Designing a nanobody against an OmpA-family protein

The target is an OmpA-family protein from Tepidiphilus, possibly a single domain of it: MPIERREPIVVHFGFDKTVPVGDWKRALESVERKAAPSDRLLIESYTDDKGSARYNDRLARQRAEFVRSWLKARGVKNPMEVVVKGKCCYVAPNDTEAGRAANRRVEIRFIHDKEKYE

The starting binder is a 118-residue nanobody: QVQLQESGGGLVQAGGSLRLSCAASGTTSSIDWMGWYRQAPGKERELVAGIRSDGSTLYADSVKSRFTISRDNAKNTVYLQMNSLKPEDTAVYYCAAARKNLTRVFYWGQGTQVTVSS

This is the structural model for those sequences.
């Protein structure tokens, strides 16, 4: 089965929140549609730059666990790896609320599984 | 040491299109992220779209599918194609640039007025 390039699925969060905002259910529902059976899912979680690194690592973990649990409850069976990034790897400047909102996110990436058979 | 020069703003009827440009000049080697913010009277400045040097993009939900950001790295120029314009898109649009660490916007353009008549 040919592997097409797939954009990550992204959901965003309000300040200090662990449940996503916006149309996040539709975004997460697309994971099942887009994942190949052999894929592994990489769930990377991020915060904005406010607060301590330790606090934000806990927050980012909670965000990732919400997403992982929701996907499992929907029946997604692919292996899921959580990577807590916290205060890292921003996608927009942190000096406005709009930029911070863009940074408060979880990204779900599709990783092709190279070891299907013995 | 970086100047951002915006162009392409103006008056347009609802449903119409405009293309904004922002050229960066000066010591541009430190710039990684470029983007557009907008501010309507009485409202907070909001992030509209952003693009990194690797081509990855970000859009506000309110403009997704109607606006397209693109970048010509050789010219240090970013473009915002705005289609299906609505009166609520009326604002001053500001070009912004940031370094790779995205701690803040380091350079702002002077702003260009976009007015969408009903």

All structures and binding effects here come from computer models, and none is an experimental finding. Residues are numbered sequentially along each chain, without an antibody numbering scheme.

The site centres on the target's C89 to T96 loop. In the starting binder, W33 of CDR1 and R52 of CDR2 hydrogen-bond to the backbone of target V91 and Y90, respectively. In CDR3, L102 lies along target Y90 to P93 and bonds to N94, while V105 rests against P93 and bonds through its backbone to D95. Each candidate is compared with the baseline, the best design so far.

1. We begin in CDR3 with L102V and T103S, which together are expected to enhance affinity. V102 only grazes target Y90, and S103 takes over the backbone hydrogen bonds to N94. Binder R104 gains a salt bridge to target D49, though it also nears the like-charged K50. The smaller side chains may let CDR3 settle differently, but neither swap can be credited alone. This becomes the baseline.

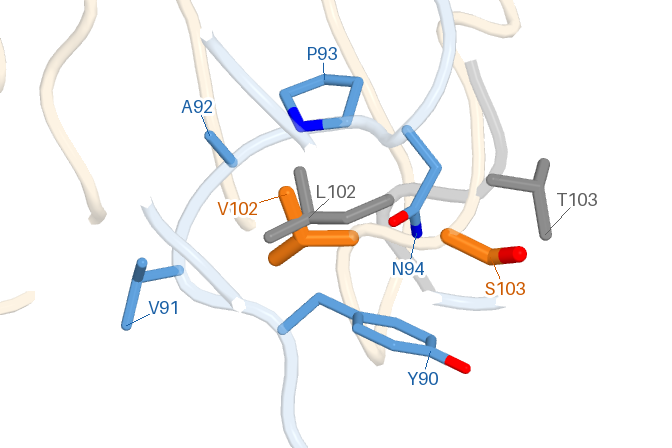
L102V and T103S beside target Y90 to N94, with old side chains gray, new ones orange and target residues blue. Here and below, any dashes link polar atoms that lie close in one sampled model; the discussion ignores those that don't recur across predictions.

2. Next is A98L in CDR3, and the predicted effect is strongly negative. The binder's alanine lightly touches target P93, whereas leucine leaves no reliable binding pose. There is probably too little room for it.

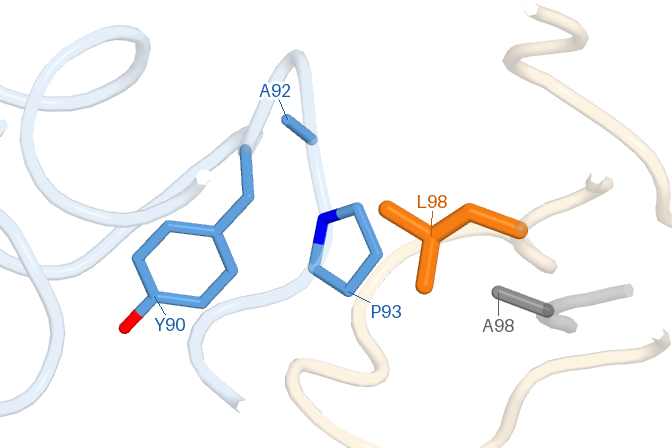
Binder A98L near target Y90, A92 and P93.

3. Combining R52G in CDR2 with R104L in CDR3 is predicted to weaken binding sharply. R52 brushes target Y90 and V91, while R104 pairs with D49 and bonds to the N94 backbone. Leucine can make neither polar link, and glycine has no side chain. No dependable complex emerges, and either swap could be responsible.

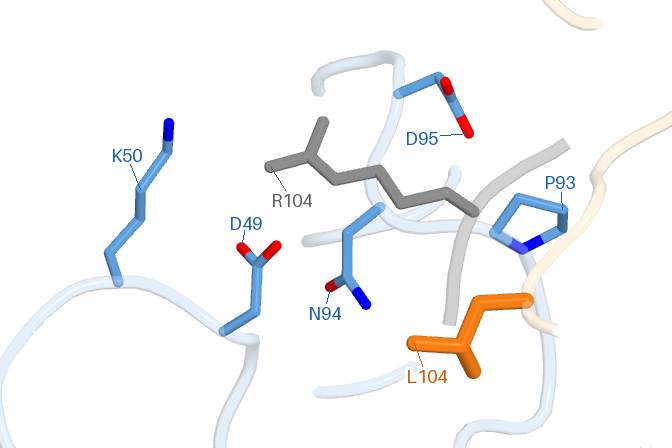
R104L laid onto the earlier pose, with target D49, K50 and P93 to D95.

4. R52L with V102L is predicted to be very damaging. Both original residues lightly contact target Y90, and the candidate cannot be placed with confidence. Since the starting design accommodates L102, suspicion falls on losing R52, though this pair cannot prove it.

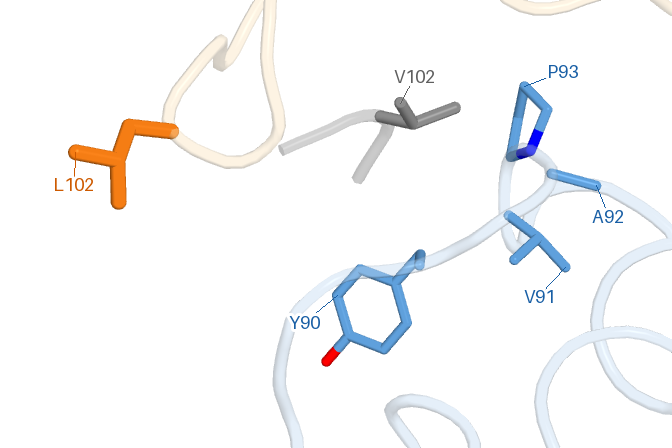
V102L laid onto the earlier pose, beside target Y90 to P93.

5. Within CDR3, S103D and V105P are expected to reduce affinity greatly. The original residues hold target N94 and D95 through backbone hydrogen bonds, and the new pair yields no trustworthy pose. Aspartate brings negative charge near target D95, while proline restricts the backbone.

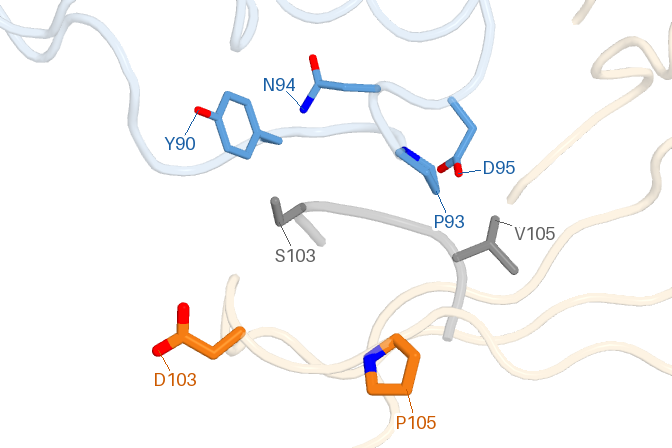
S103D and V105P laid onto the earlier pose, with target Y90 and P93 to D95.

6. For V105P alone, the predicted effect is also severely negative. Valine's contacts with target P93 and D95 give way to an uncertain pose, so this swap suffices for a loss like the previous one. Proline has no backbone NH to donate, which may break the bond to D95.

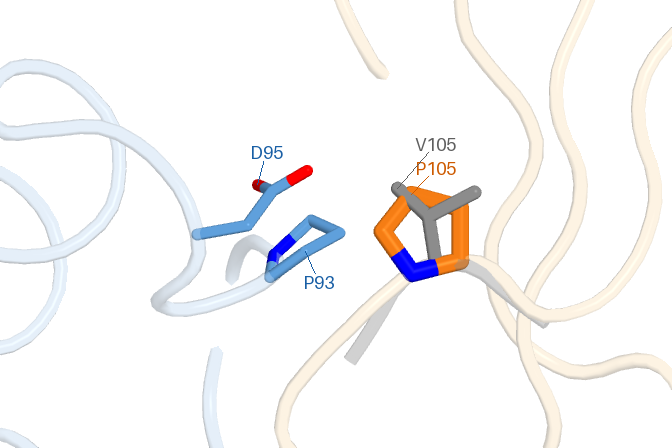
Binder V105P beside target P93 and D95.

7. This candidate carries R52F and R104Y, and is predicted to weaken binding substantially. No convincing pose remains. The aromatic rings may fit poorly where flexible arginines lay, and tyrosine cannot form the salt bridge to target D49. Their separate effects are unknown.

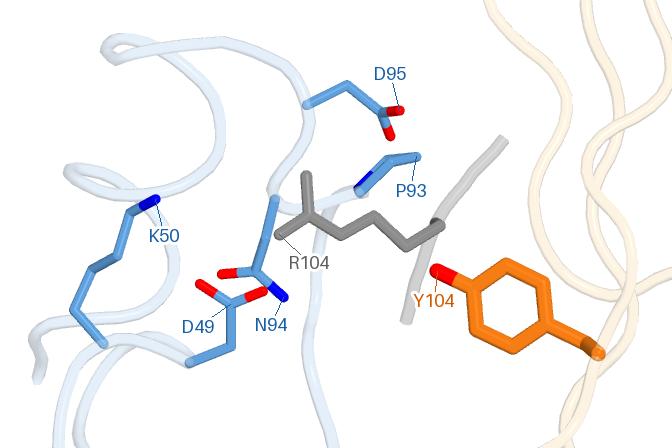
R104Y laid onto the earlier pose, with target D49, K50 and P93 to D95.

8. Pairing S103D with R104P is predicted to be highly damaging. Both positions hydrogen-bond to target N94 in the baseline, and the candidate has no credible placement. Trading a positive charge for a negative one near target D49 and D95 may hurt, as may stiffening CDR3 with proline.

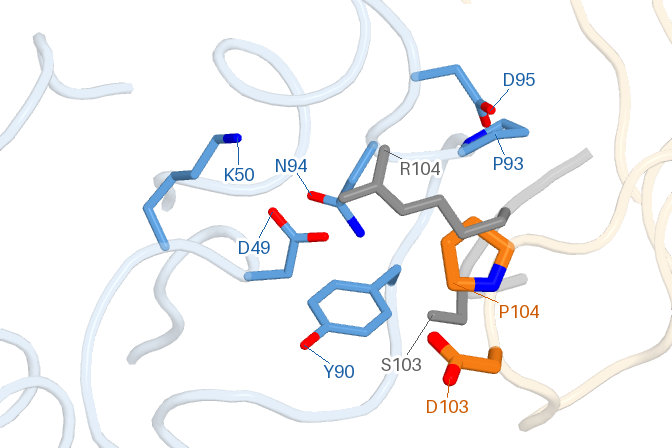
R104P and S103D laid onto the earlier pose, with target D49, K50, Y90 and P93 to D95.

9. Moving to CDR1, D32N is predicted to be advantageous. The swap removes a negative charge, but neither residue makes steady contact with the target. Binder R52 now sits near target R105, a like charge, so the contacts do not explain the gain. We carry D32N forward.

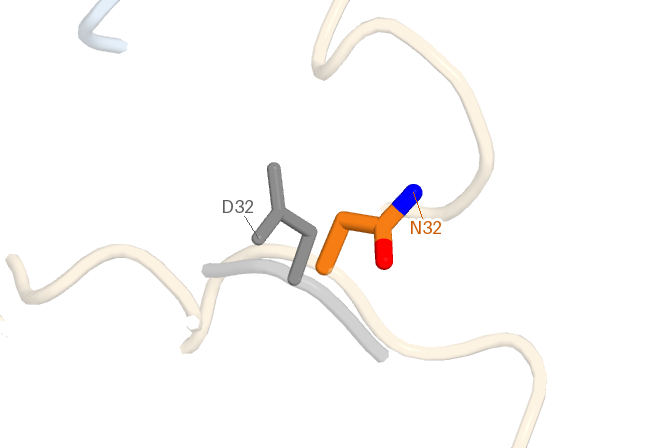
D32N, with no target residue close enough to draw.

10. R99L and F106N, both in CDR3, are predicted to strengthen binding. Neither position steadily touches the target before or after, and binder L58 loses contact with target A102. An indirect effect on CDR3's shape is possible, but the contacts offer no explanation. Both swaps join the baseline.

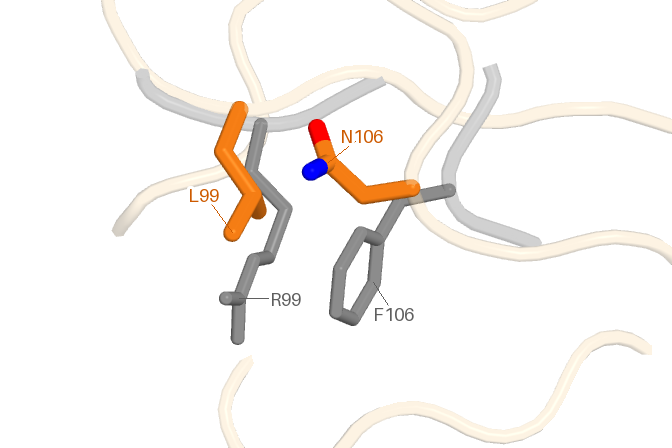
R99L and F106N, with no target residue close enough to draw.

11. N101T in CDR3 is predicted to be tolerated, with essentially no change. Asparagine and threonine both just skim target Y90, suggesting a peripheral position. The baseline stays.

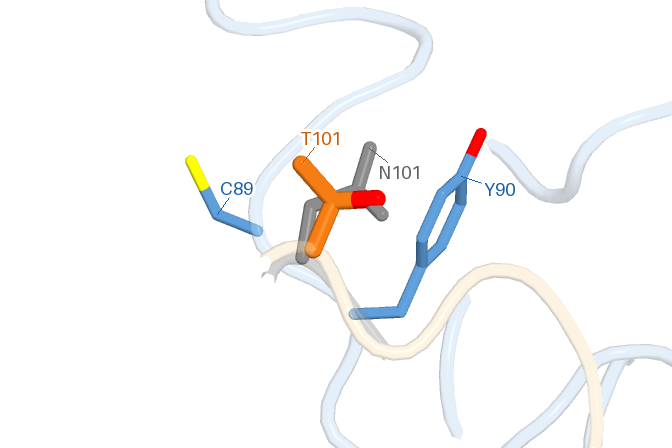
N101T near target C89 and Y90.

12. Back in CDR2, R52P is expected to reduce affinity markedly. Arginine now lies against target V91, whereas proline makes no lasting contact. Binder L58 regains target A102, and the like-charge pairing with target R105 goes, yet neither compensates. Arginine's reach may matter, or proline may distort CDR2.

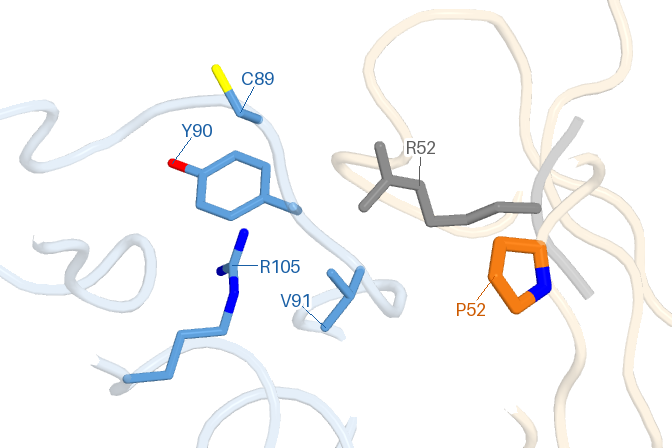
R52P with target C89 to V91 and R105.

13. For S53I with L58Y, also in CDR2, the predicted effect is negative. Position 53 stays clear of the target, while position 58 exchanges contact with target A92 for A102. Binder R52 no longer sits near target R105. The larger tyrosine may shift CDR2, though isoleucine could contribute too.

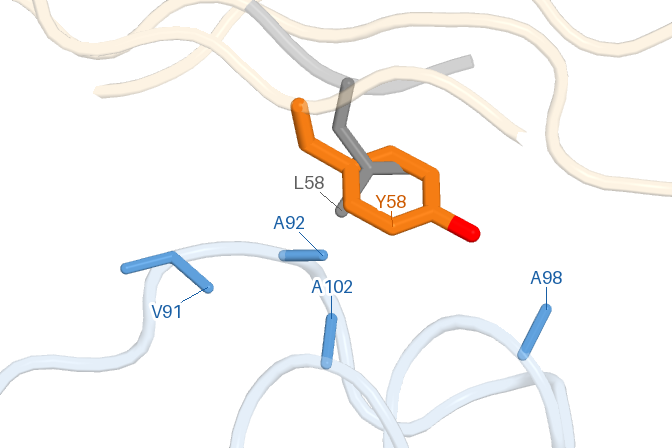
L58Y with target V91, A92, A98 and A102.

14. N101G with S103T in CDR3 is predicted to be tolerated, leaving binding about level. Glycine still skims target Y90, and threonine keeps serine's contact with Y90 and its backbone bonds to N94. Those bonds evidently do not require serine. Neither swap is kept.

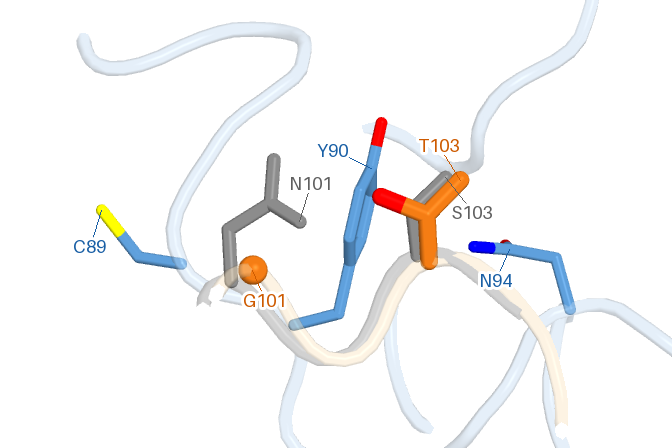
S103T and N101G beside target C89, Y90 and N94.

15. R52Y on its own is predicted to weaken binding drastically. Arginine's contact with target V91 gives way to an unresolved pose. With both proline and tyrosine faring badly, arginine's long, flexible, charged side chain seems hard to replace.

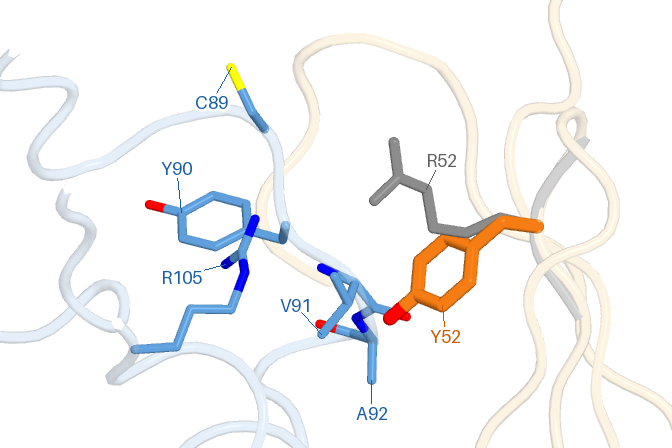
R52Y laid onto the earlier pose, with target C89 to A92 and R105.

16. With R52V and R104Q, the predicted effect is strongly negative. Valine still meets target V91, and glutamine rests against D95, which R104 by now only brushes. Binder L58 regains target A102, but other contacts go: binder Y37 with target T96, V102 with Y90, and an S103 backbone bond to N94. The pair appears to loosen the wider interface.

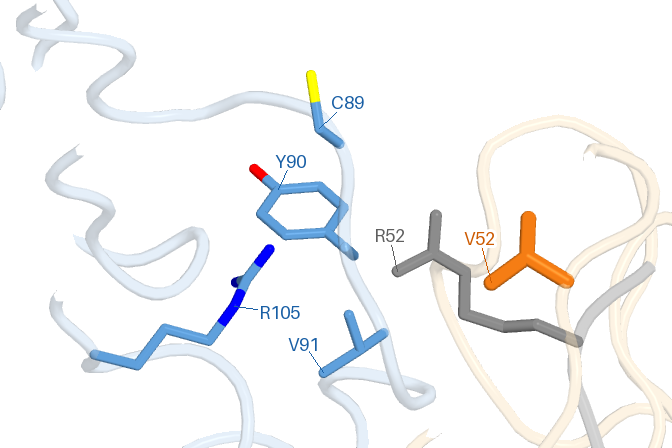
R52V with target C89 to V91 and R105.

17. A98G and V105T in CDR3 are expected to reduce affinity heavily. Both original residues touch target P93, and the candidate has no well-defined pose. Removing alanine's methyl and making valine's position polar may spoil this nonpolar patch, but the two effects cannot be separated.

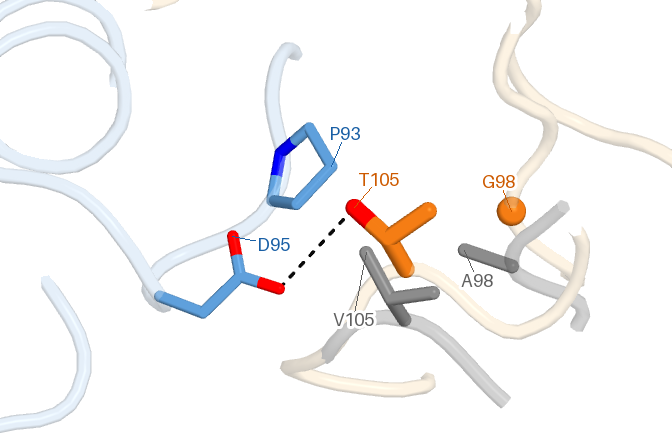
Binder V105T and A98G beside target P93 and D95.

The best design is candidate 10, carrying D32N, R99L, L102V, T103S and F106N: QVQLQESGGGLVQAGGSLRLSCAASGTTSSINWMGWYRQAPGKERELVAGIRSDGSTLYADSVKSRFTISRDNAKNTVYLQMNSLKPEDTAVYYCAAALKNVSRVNYWGQGTQVTVSS

It is predicted to bind far better than the start, with moderate confidence in the modelled interface.

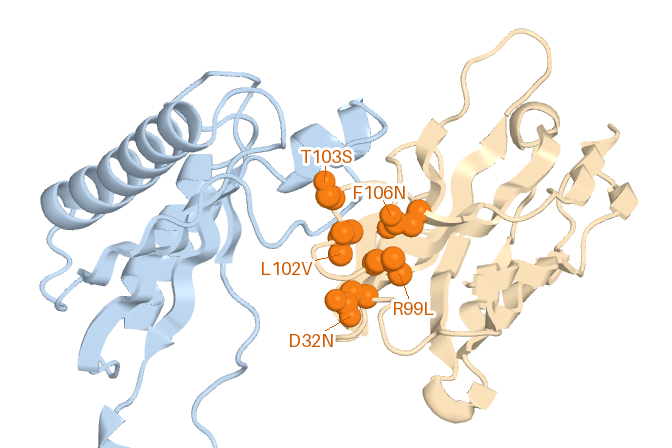
The final complex, target pale blue and binder pale orange, with changed side chains as orange spheres.

What does this target want? The predictions favor a binder that follows its Y90 to D95 stretch with backbone hydrogen bonds and close nonpolar contact. Binder W33 bonds to the V91 backbone and covers A92 and P93. In CDR3, they favor valine at 102, serine or threonine at 103 with its backbone paired to target N94, and valine at 105 against P93 and D95. Around this core, binder Y37, L47 and L58 meet target T96, A98 and A92, respectively.

The predictions also favor keeping a small alanine at binder position 98 and arginine at 52, despite nearby target R105. Keeping R104 is prudent, although it is never swapped alone. Position 101 appears permissive, and positions away from the interface can still help, for reasons unclear. The swaps to avoid are proline at 52 or 105, tyrosine at 52 and leucine at 98; aspartate at 103 is suspect but never tested by itself.